Interviewer: How does a binder grip exposed beta strands where arginines and glutamates lie among valines and aromatic rings?

Designer: That is the problem posed by UPF0201 protein ATG_18270 from Thermoprotei: covering nonpolar surface while accommodating both kinds of charge. All structures and binding effects here are computed, not measured.

Interviewer: The target is: MRLRVEAEVRPTEDLEKVRKAILNIFNIEDFRVVDAGEYRVLVGESGSITSLLKLRELIVRGKIADTARRIIAKNSTERYVSFKINKQAAFAGKLSFVEDDRESSLGPINVFIEARDSKELIDWLAPNTHEKAMMEMPRDL

The starting nanobody, numbered sequentially rather than by an antibody scheme, is: QVQLVESGGGLVQAGGSLRLSCAASGFTYRFAIYAWYRQAPGKEREWVAAIYSGSDNPKYADSVKGRFTISRDNAKNTVYLQMNSLKPEDTAVYYCYVDIFGEYWGQGTQVTVSA

Folding the sequences together gives this model.
Amino acid sequence: MRLRVEAEVRPTEDLEKVRKAILNIFNIEDFRVVDAGEYRVLVGESGSITSLLKLRELIVRGKIADTARRIIAKNSTERYVSFKINKQAAFAGKLSFVEDDRESSLGPINVFIEARDSKELIDWLAPNTHEKAMMEMPRDL
Amino acid sequence: QVQLVESGGGLVQAGGSLRLSCAASGFTYRFAIYAWYRQAPGKEREWVAAIYSGSDNPKYADSVKGRFTISRDNAKNTVYLQMNSLKPEDTAVYYCYVDIFGEYWGQGTQVTVSA
């Protein structure tokens, strides 16, 4: 499993605040900045499933698993999932999915996850009540 | 293993056009940062254009805005740089850059614009 997140850092934005927005949702230790002229892209990556534990907790406690599953599955393949989250909401510690770049004025946090089985990953991230009862054995992820 | 192969460079007269291609292999994601950089003799490498994963929002250096267009073909895993209205100051080695779980560079392709 590999997680990659990307967020634009506009000239008017504070890099550390954008990093904090990402860290409110994900456990990532490795960040780099990619130069794009006028502004920068903050890139965070992890190969550990523990990078996704905060995200899963936010989905479960927020009782938004059905919405999260639909959005995450929409752009999935067998080996990848992708979705976008609201950068300003993430800075406030809130998980809010974005389906269109125009829904976030400073750009979204783009999320990409490579997994051996994307269906199993989605089921683990966004369990429904029945699947949650069946999936209380998460040790093989 | 990620590999990048640039093509399309050459000699062109001022005002002409060239299209650079960067064929990427070793990954099948559409989730990458693609960029073009260039380096003229005796100068530092400079950023030219970029296109981001999950977005059709290309970015350009001021010196090329309106003349150059970056695009990608996800089915071919290929990024293009369409260069129009070329000027002698565009003469450089052009490098493809991909950021996808690492930083990868092509070998470069020479573009020479004669007056």

Each design is compared with the best so far, the reference. Does Y29->S in CDR1 make a weaker or stronger partner?

Designer: Neither, by prediction, so it is not kept. Neither side chain touches the target steadily, which probably explains the indifference.

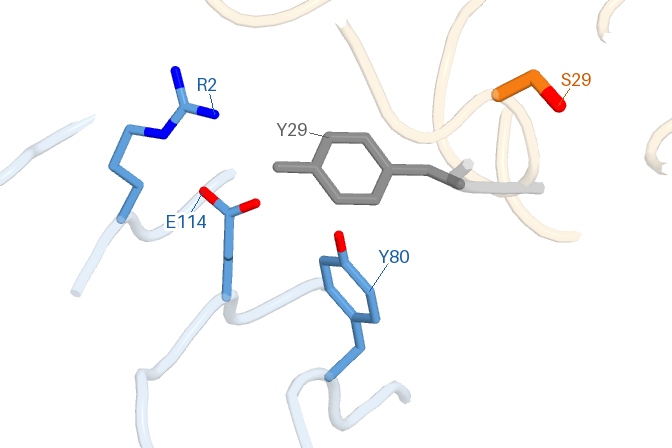
Y29->S near target R2, Y80 and E114, with the old side chain gray, the new orange and target residues blue. Only one of the repeated predictions is pictured each time, with dashes for its possible hydrogen bonds; the text goes by what most predictions agree on, which may be fewer bonds.

Interviewer: Is binding diminished by F31->P?

Designer: No, it is predicted to be about equal, and the reference stays. This CDR1 proline still rests against target Y80 and F112, though it loses target S82. The aromatic ring seems dispensable.

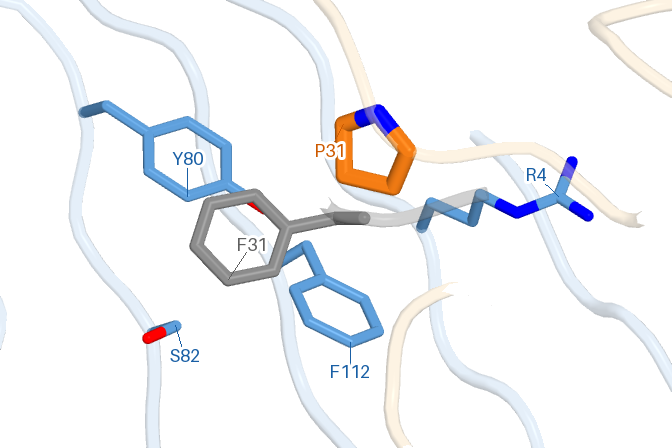
F31->P near target R4, Y80, S82 and F112.

Interviewer: Is complex formation favoured or disfavoured by Y52->W in CDR2?

Designer: Neither, in the model, so tyrosine stays. Tryptophan keeps target V41 and trades target Y39 for E6 and E8, apparently an even exchange.

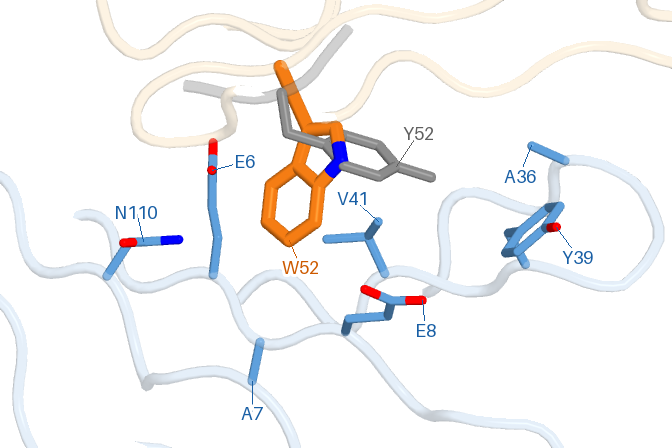
Y52->W near target E6, E8, Y39 and V41.

Interviewer: Briefly, what should I100->S do to binding?

Designer: It is expected to enhance it, and becomes the reference. Both CDR3 side chains only graze target R4 and E45, with serine also brushing target R32, so contacts explain little. A small polar group may suit these charged surroundings.

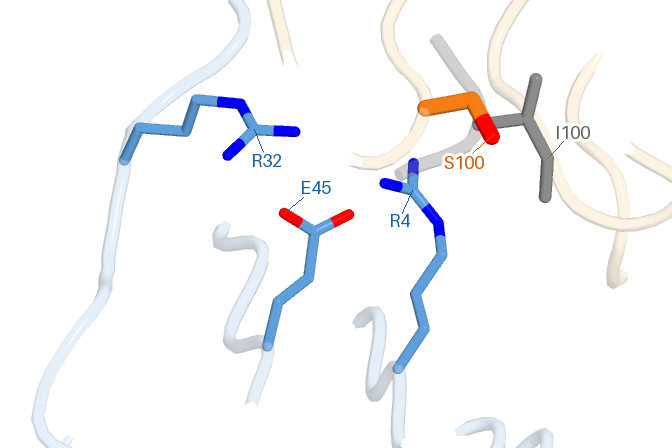
I100->S near target R4, R32 and E45.

Interviewer: How does T28->N + Y34->M + E103->R affect the bound state?

Designer: It is predicted to be stabilised, and all three carry forward. In CDR1, N28 skims target E114, while position 34 still makes no steady contact. In CDR3, R103 lies against target R32 as glutamate does, despite the like charge, and adds a hydrogen bond to the backbone of target V33. This design alone cannot apportion credit.

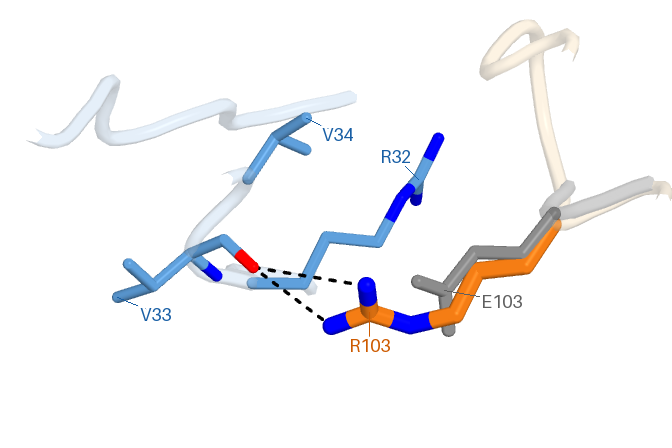
E103->R near target R32, V33 and V34.

Interviewer: What follows from the reversal R103->E?

Designer: Decline, by prediction, so arginine stays. Glutamate touches target R32 but loses the bond to target V33. This isolates a benefit from arginine, whose reach to that backbone may outweigh the charge repulsion.

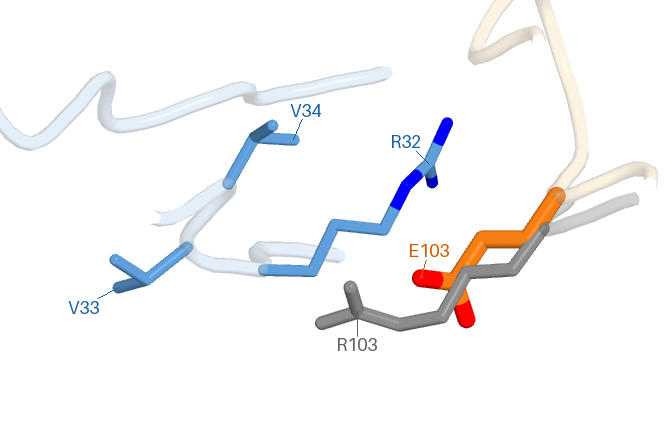
R103->E near target R32, V33 and V34.

Interviewer: Is the F101->L design a weaker or stronger partner?

Designer: Much weaker, the model suggests. This CDR3 phenylalanine lies against target R2 and E45, with a backbone hydrogen bond to the latter. Leucine keeps only target R2, so the flat ring may position the loop for that bond.

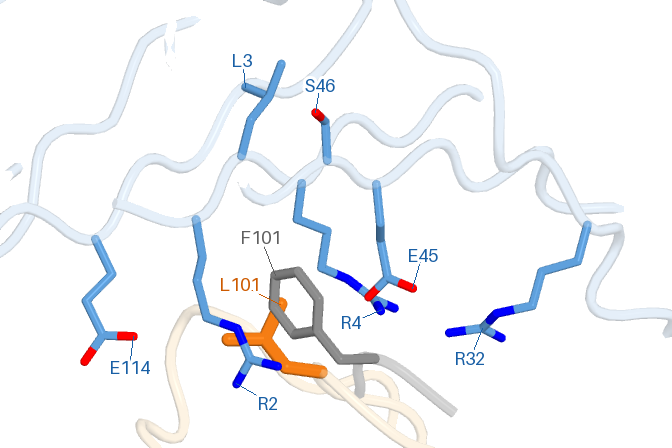
F101->L near target R2, R4 and E45.

Interviewer: Does F31->M diminish binding?

Designer: No, predicted binding is enhanced, making this the reference. Methionine keeps the ring's current contacts with target R4, Y80, F112, I113 and E114, and adds target R2 and L3. Binder N28 also gains a hydrogen bond to target E114. A flexible chain plausibly fits across these strands better than phenylalanine or proline.

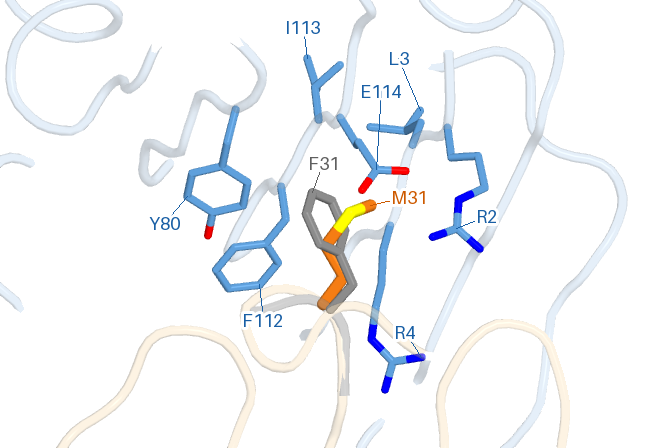
F31->M near target R2, L3, R4, Y80 and F112.

Interviewer: Does A32->E favour or disfavour the complex?

Designer: It is computed to disfavour it. This CDR1 alanine lightly touches target R4 and E6. Glutamate only brushes the arginine, forming no salt bridge, so its charge may go uncompensated.

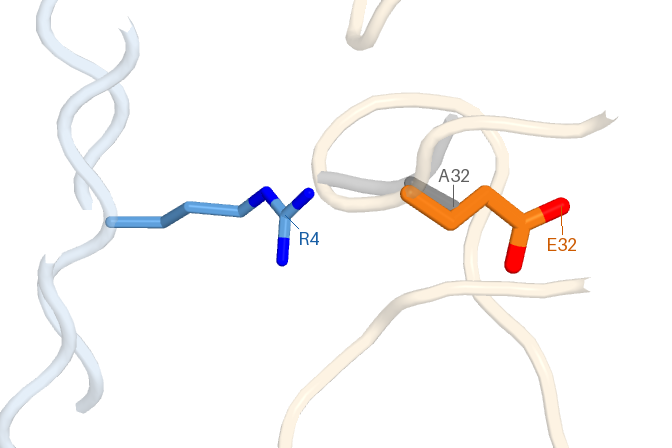
A32->E near target R4.

Interviewer: What is the expected effect of R30->Y + A32->Y + G102->N?

Designer: Greatly diminished binding. Binder position 30 loses its backbone hydrogen bond to target Y80, the tyrosine at 32 only grazes target E6 and F112, and binder N102 lacks glycine's light contact with target R32 and E45. The pose shifts, and no single change can be blamed.

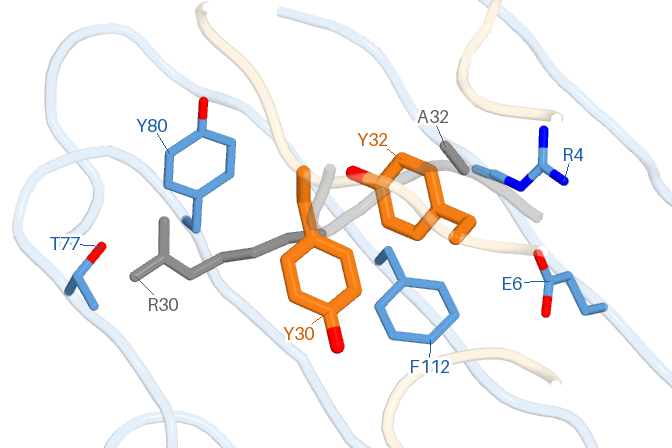
R30->Y + A32->Y near target R4, E6, Y80 and F112.

Interviewer: What happens to the bound state with R30->V + I33->L + R103->Y?

Designer: It is strongly destabilised in the model. Valine gives up target Y80, leucine keeps target V34 and V41 but loses E6, and tyrosine lacks the bond to target V33. Their separate costs are unresolved.

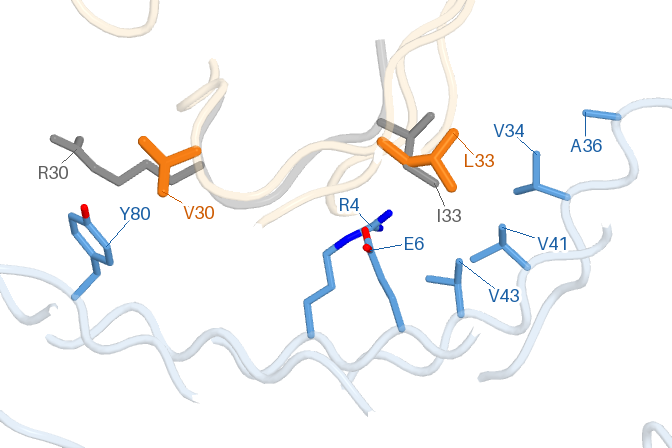
R30->V + I33->L near target E6, V34, V41 and Y80.

Interviewer: How would you sum up S53->Y + D99->G + G102->T?

Designer: A steep predicted decline. No reliable pose emerges, so new contacts cannot be described. In the reference, binder S53 hydrogen bonds to target R4 and E6, and binder D99 forms salt bridges with target R4 and R32. Replacing them is a plausible cause, though threonine may contribute.

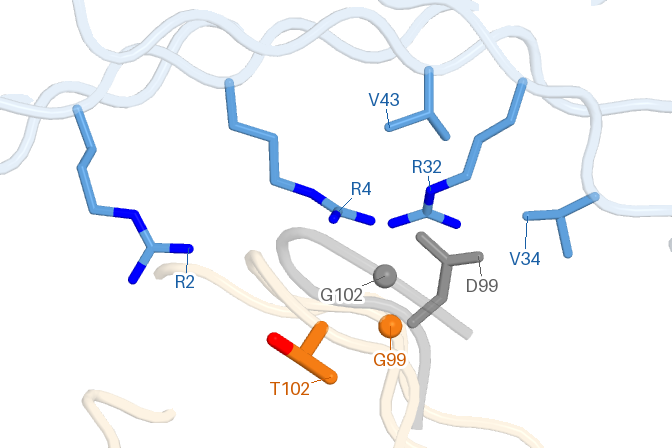
D99->G + G102->T near target R2, R4, R32 and V34.

Interviewer: Does G54->I make a weaker or stronger partner?

Designer: Weaker, by prediction. Glycine skims target Y80 and F112, whereas isoleucine presses against target N110 and F112. But binder A50 and Y52 lose contacts with target A36, suggesting that the bulk displaces CDR2.

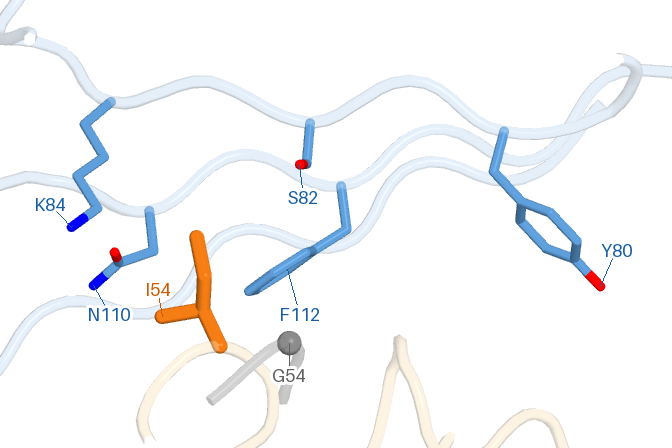
G54->I near target Y80, N110 and F112.

Interviewer: Is binding diminished with R30->H + G54->N + R103->G?

Designer: Yes, in the model. Histidine preserves the contacts with target Y80 and asparagine settles against target F112, while glycine loses the bond to target V33. That fits the earlier reversal at 103, without isolating the cause.

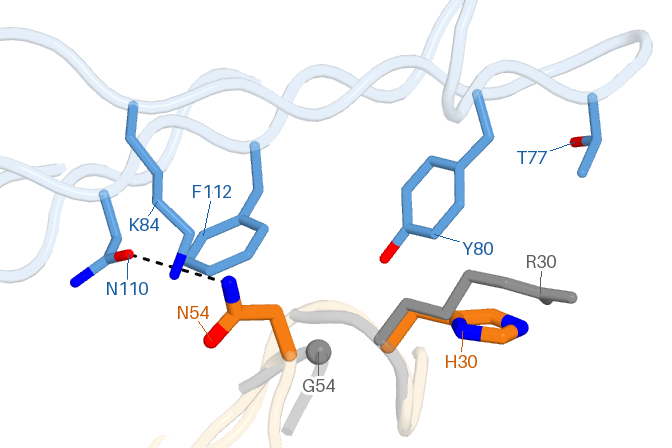
R30->H + G54->N near target Y80, N110 and F112.

Interviewer: Is complex formation favoured or disfavoured by S53->D?

Designer: Heavily disfavoured, by prediction. Serine bonds to target R4 and E6 and touches target F112; aspartate has only a backbone hydrogen bond to target E6. A hydroxyl can both donate and accept between opposite charges, whereas a carboxylate probably repels the glutamate.

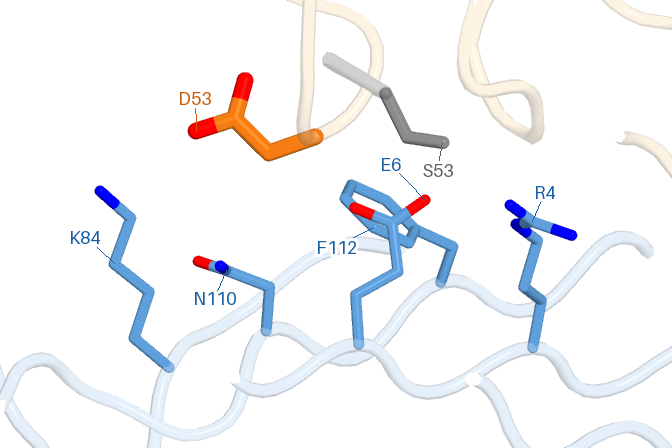
S53->D near target R4, E6 and F112.

Interviewer: What do you expect from D99->E in CDR3?

Designer: Diminished binding is expected. The salt bridges to target R4 and R32 survive, although close packing against the latter goes, and binder M31 loses target I113. The extra methylene may spoil the fit despite the conserved charge.

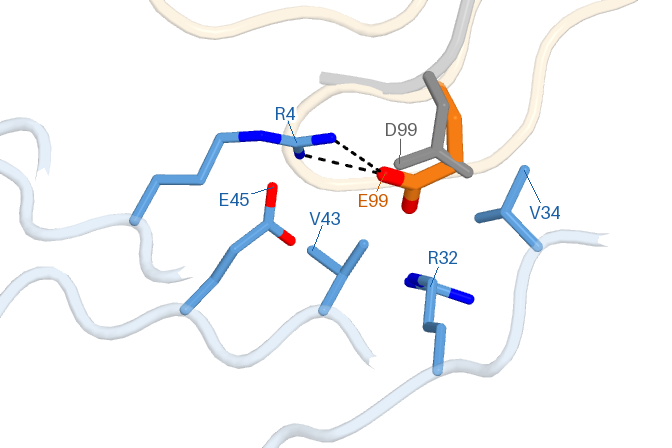
D99->E near target R4, R32, V34 and E45.

Interviewer: How would you characterise the bound state after I33->Q?

Designer: As greatly destabilised, in the model. This CDR1 isoleucine covers target E6, V34 and V41, while glutamine retains only target V34. A polar amide seems a poor match for the two valines.

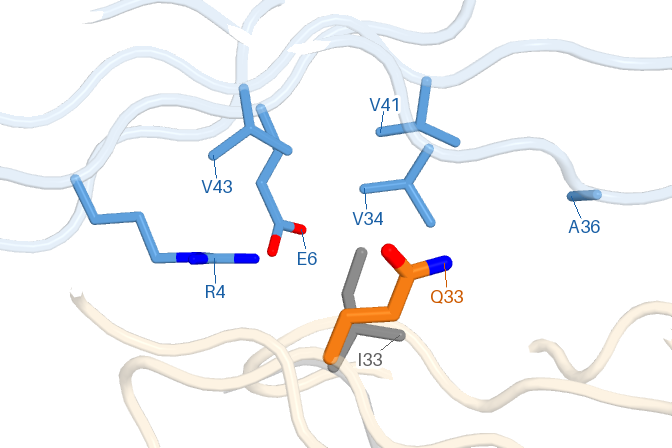
I33->Q near target E6, V34 and V41.

Interviewer: A verdict on S100->R?

Designer: Decline, as computed. Where serine makes only glancing contacts, arginine forms a salt bridge with target E114 but also approaches target R2. That repulsion may cost more than the bridge returns.

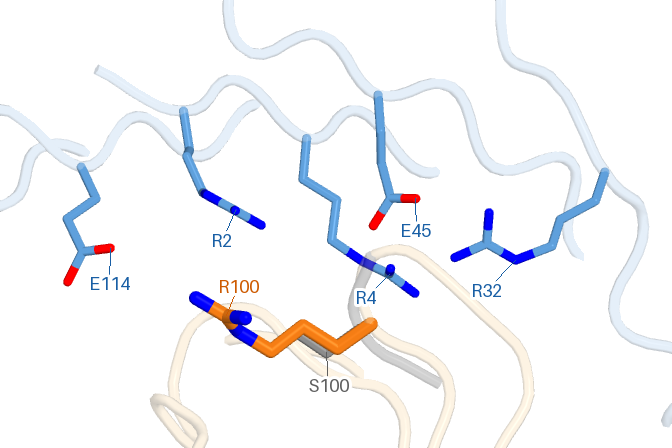
S100->R near target R2, R4, E45 and E114.

Interviewer: Which design is best overall?

Designer: The one carrying T28->N + F31->M + Y34->M + I100->S + E103->R. It is predicted to bind far better than the start, with a confidently modelled interface.

Its sequence is: QVQLVESGGGLVQAGGSLRLSCAASGFNYRMAIMAWYRQAPGKEREWVAAIYSGSDNPKYADSVKGRFTISRDNAKNTVYLQMNSLKPEDTAVYYCYVDSFGRYWGQGTQVTVSA

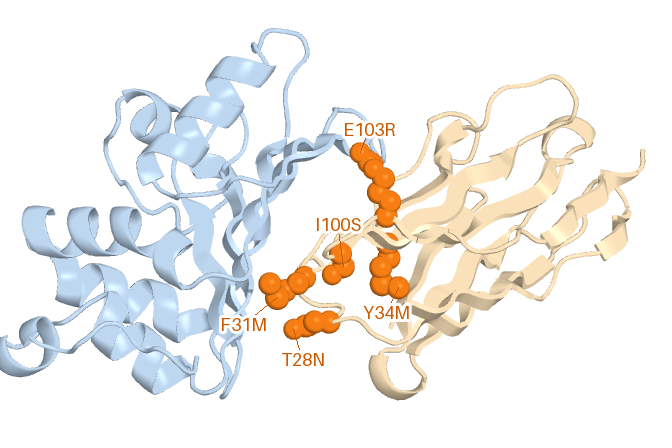
The final complex, target pale blue and binder pale orange, with side chains that differ from the start as orange spheres.

Interviewer: What does this target want from a binder?

Designer: In CDR1, the predictions favour flexible M31 spanning target R2, Y80 and F112, hydrophobic I33 on target V34 and V41, and a backbone bond from position 30 to target Y80. In CDR2, they favour the S53 hydroxyl between target R4 and E6, and accept tyrosine or tryptophan at 52. Framework Y37 and W47, never varied, meet the target's D35 to G37 loop.

In CDR3, they favour short, acidic D99 bridging target R4 and R32, small polar S100, aromatic F101 against target R2 and E45, and R103 reaching the backbone of target V33.

They argue against acids at binder positions 32, 53 and 103, glutamine at 33, isoleucine at 54, arginine at 100 and leucine at 101. On this mixed surface, the fit of a side chain appears to count for more than simply pairing opposite charges.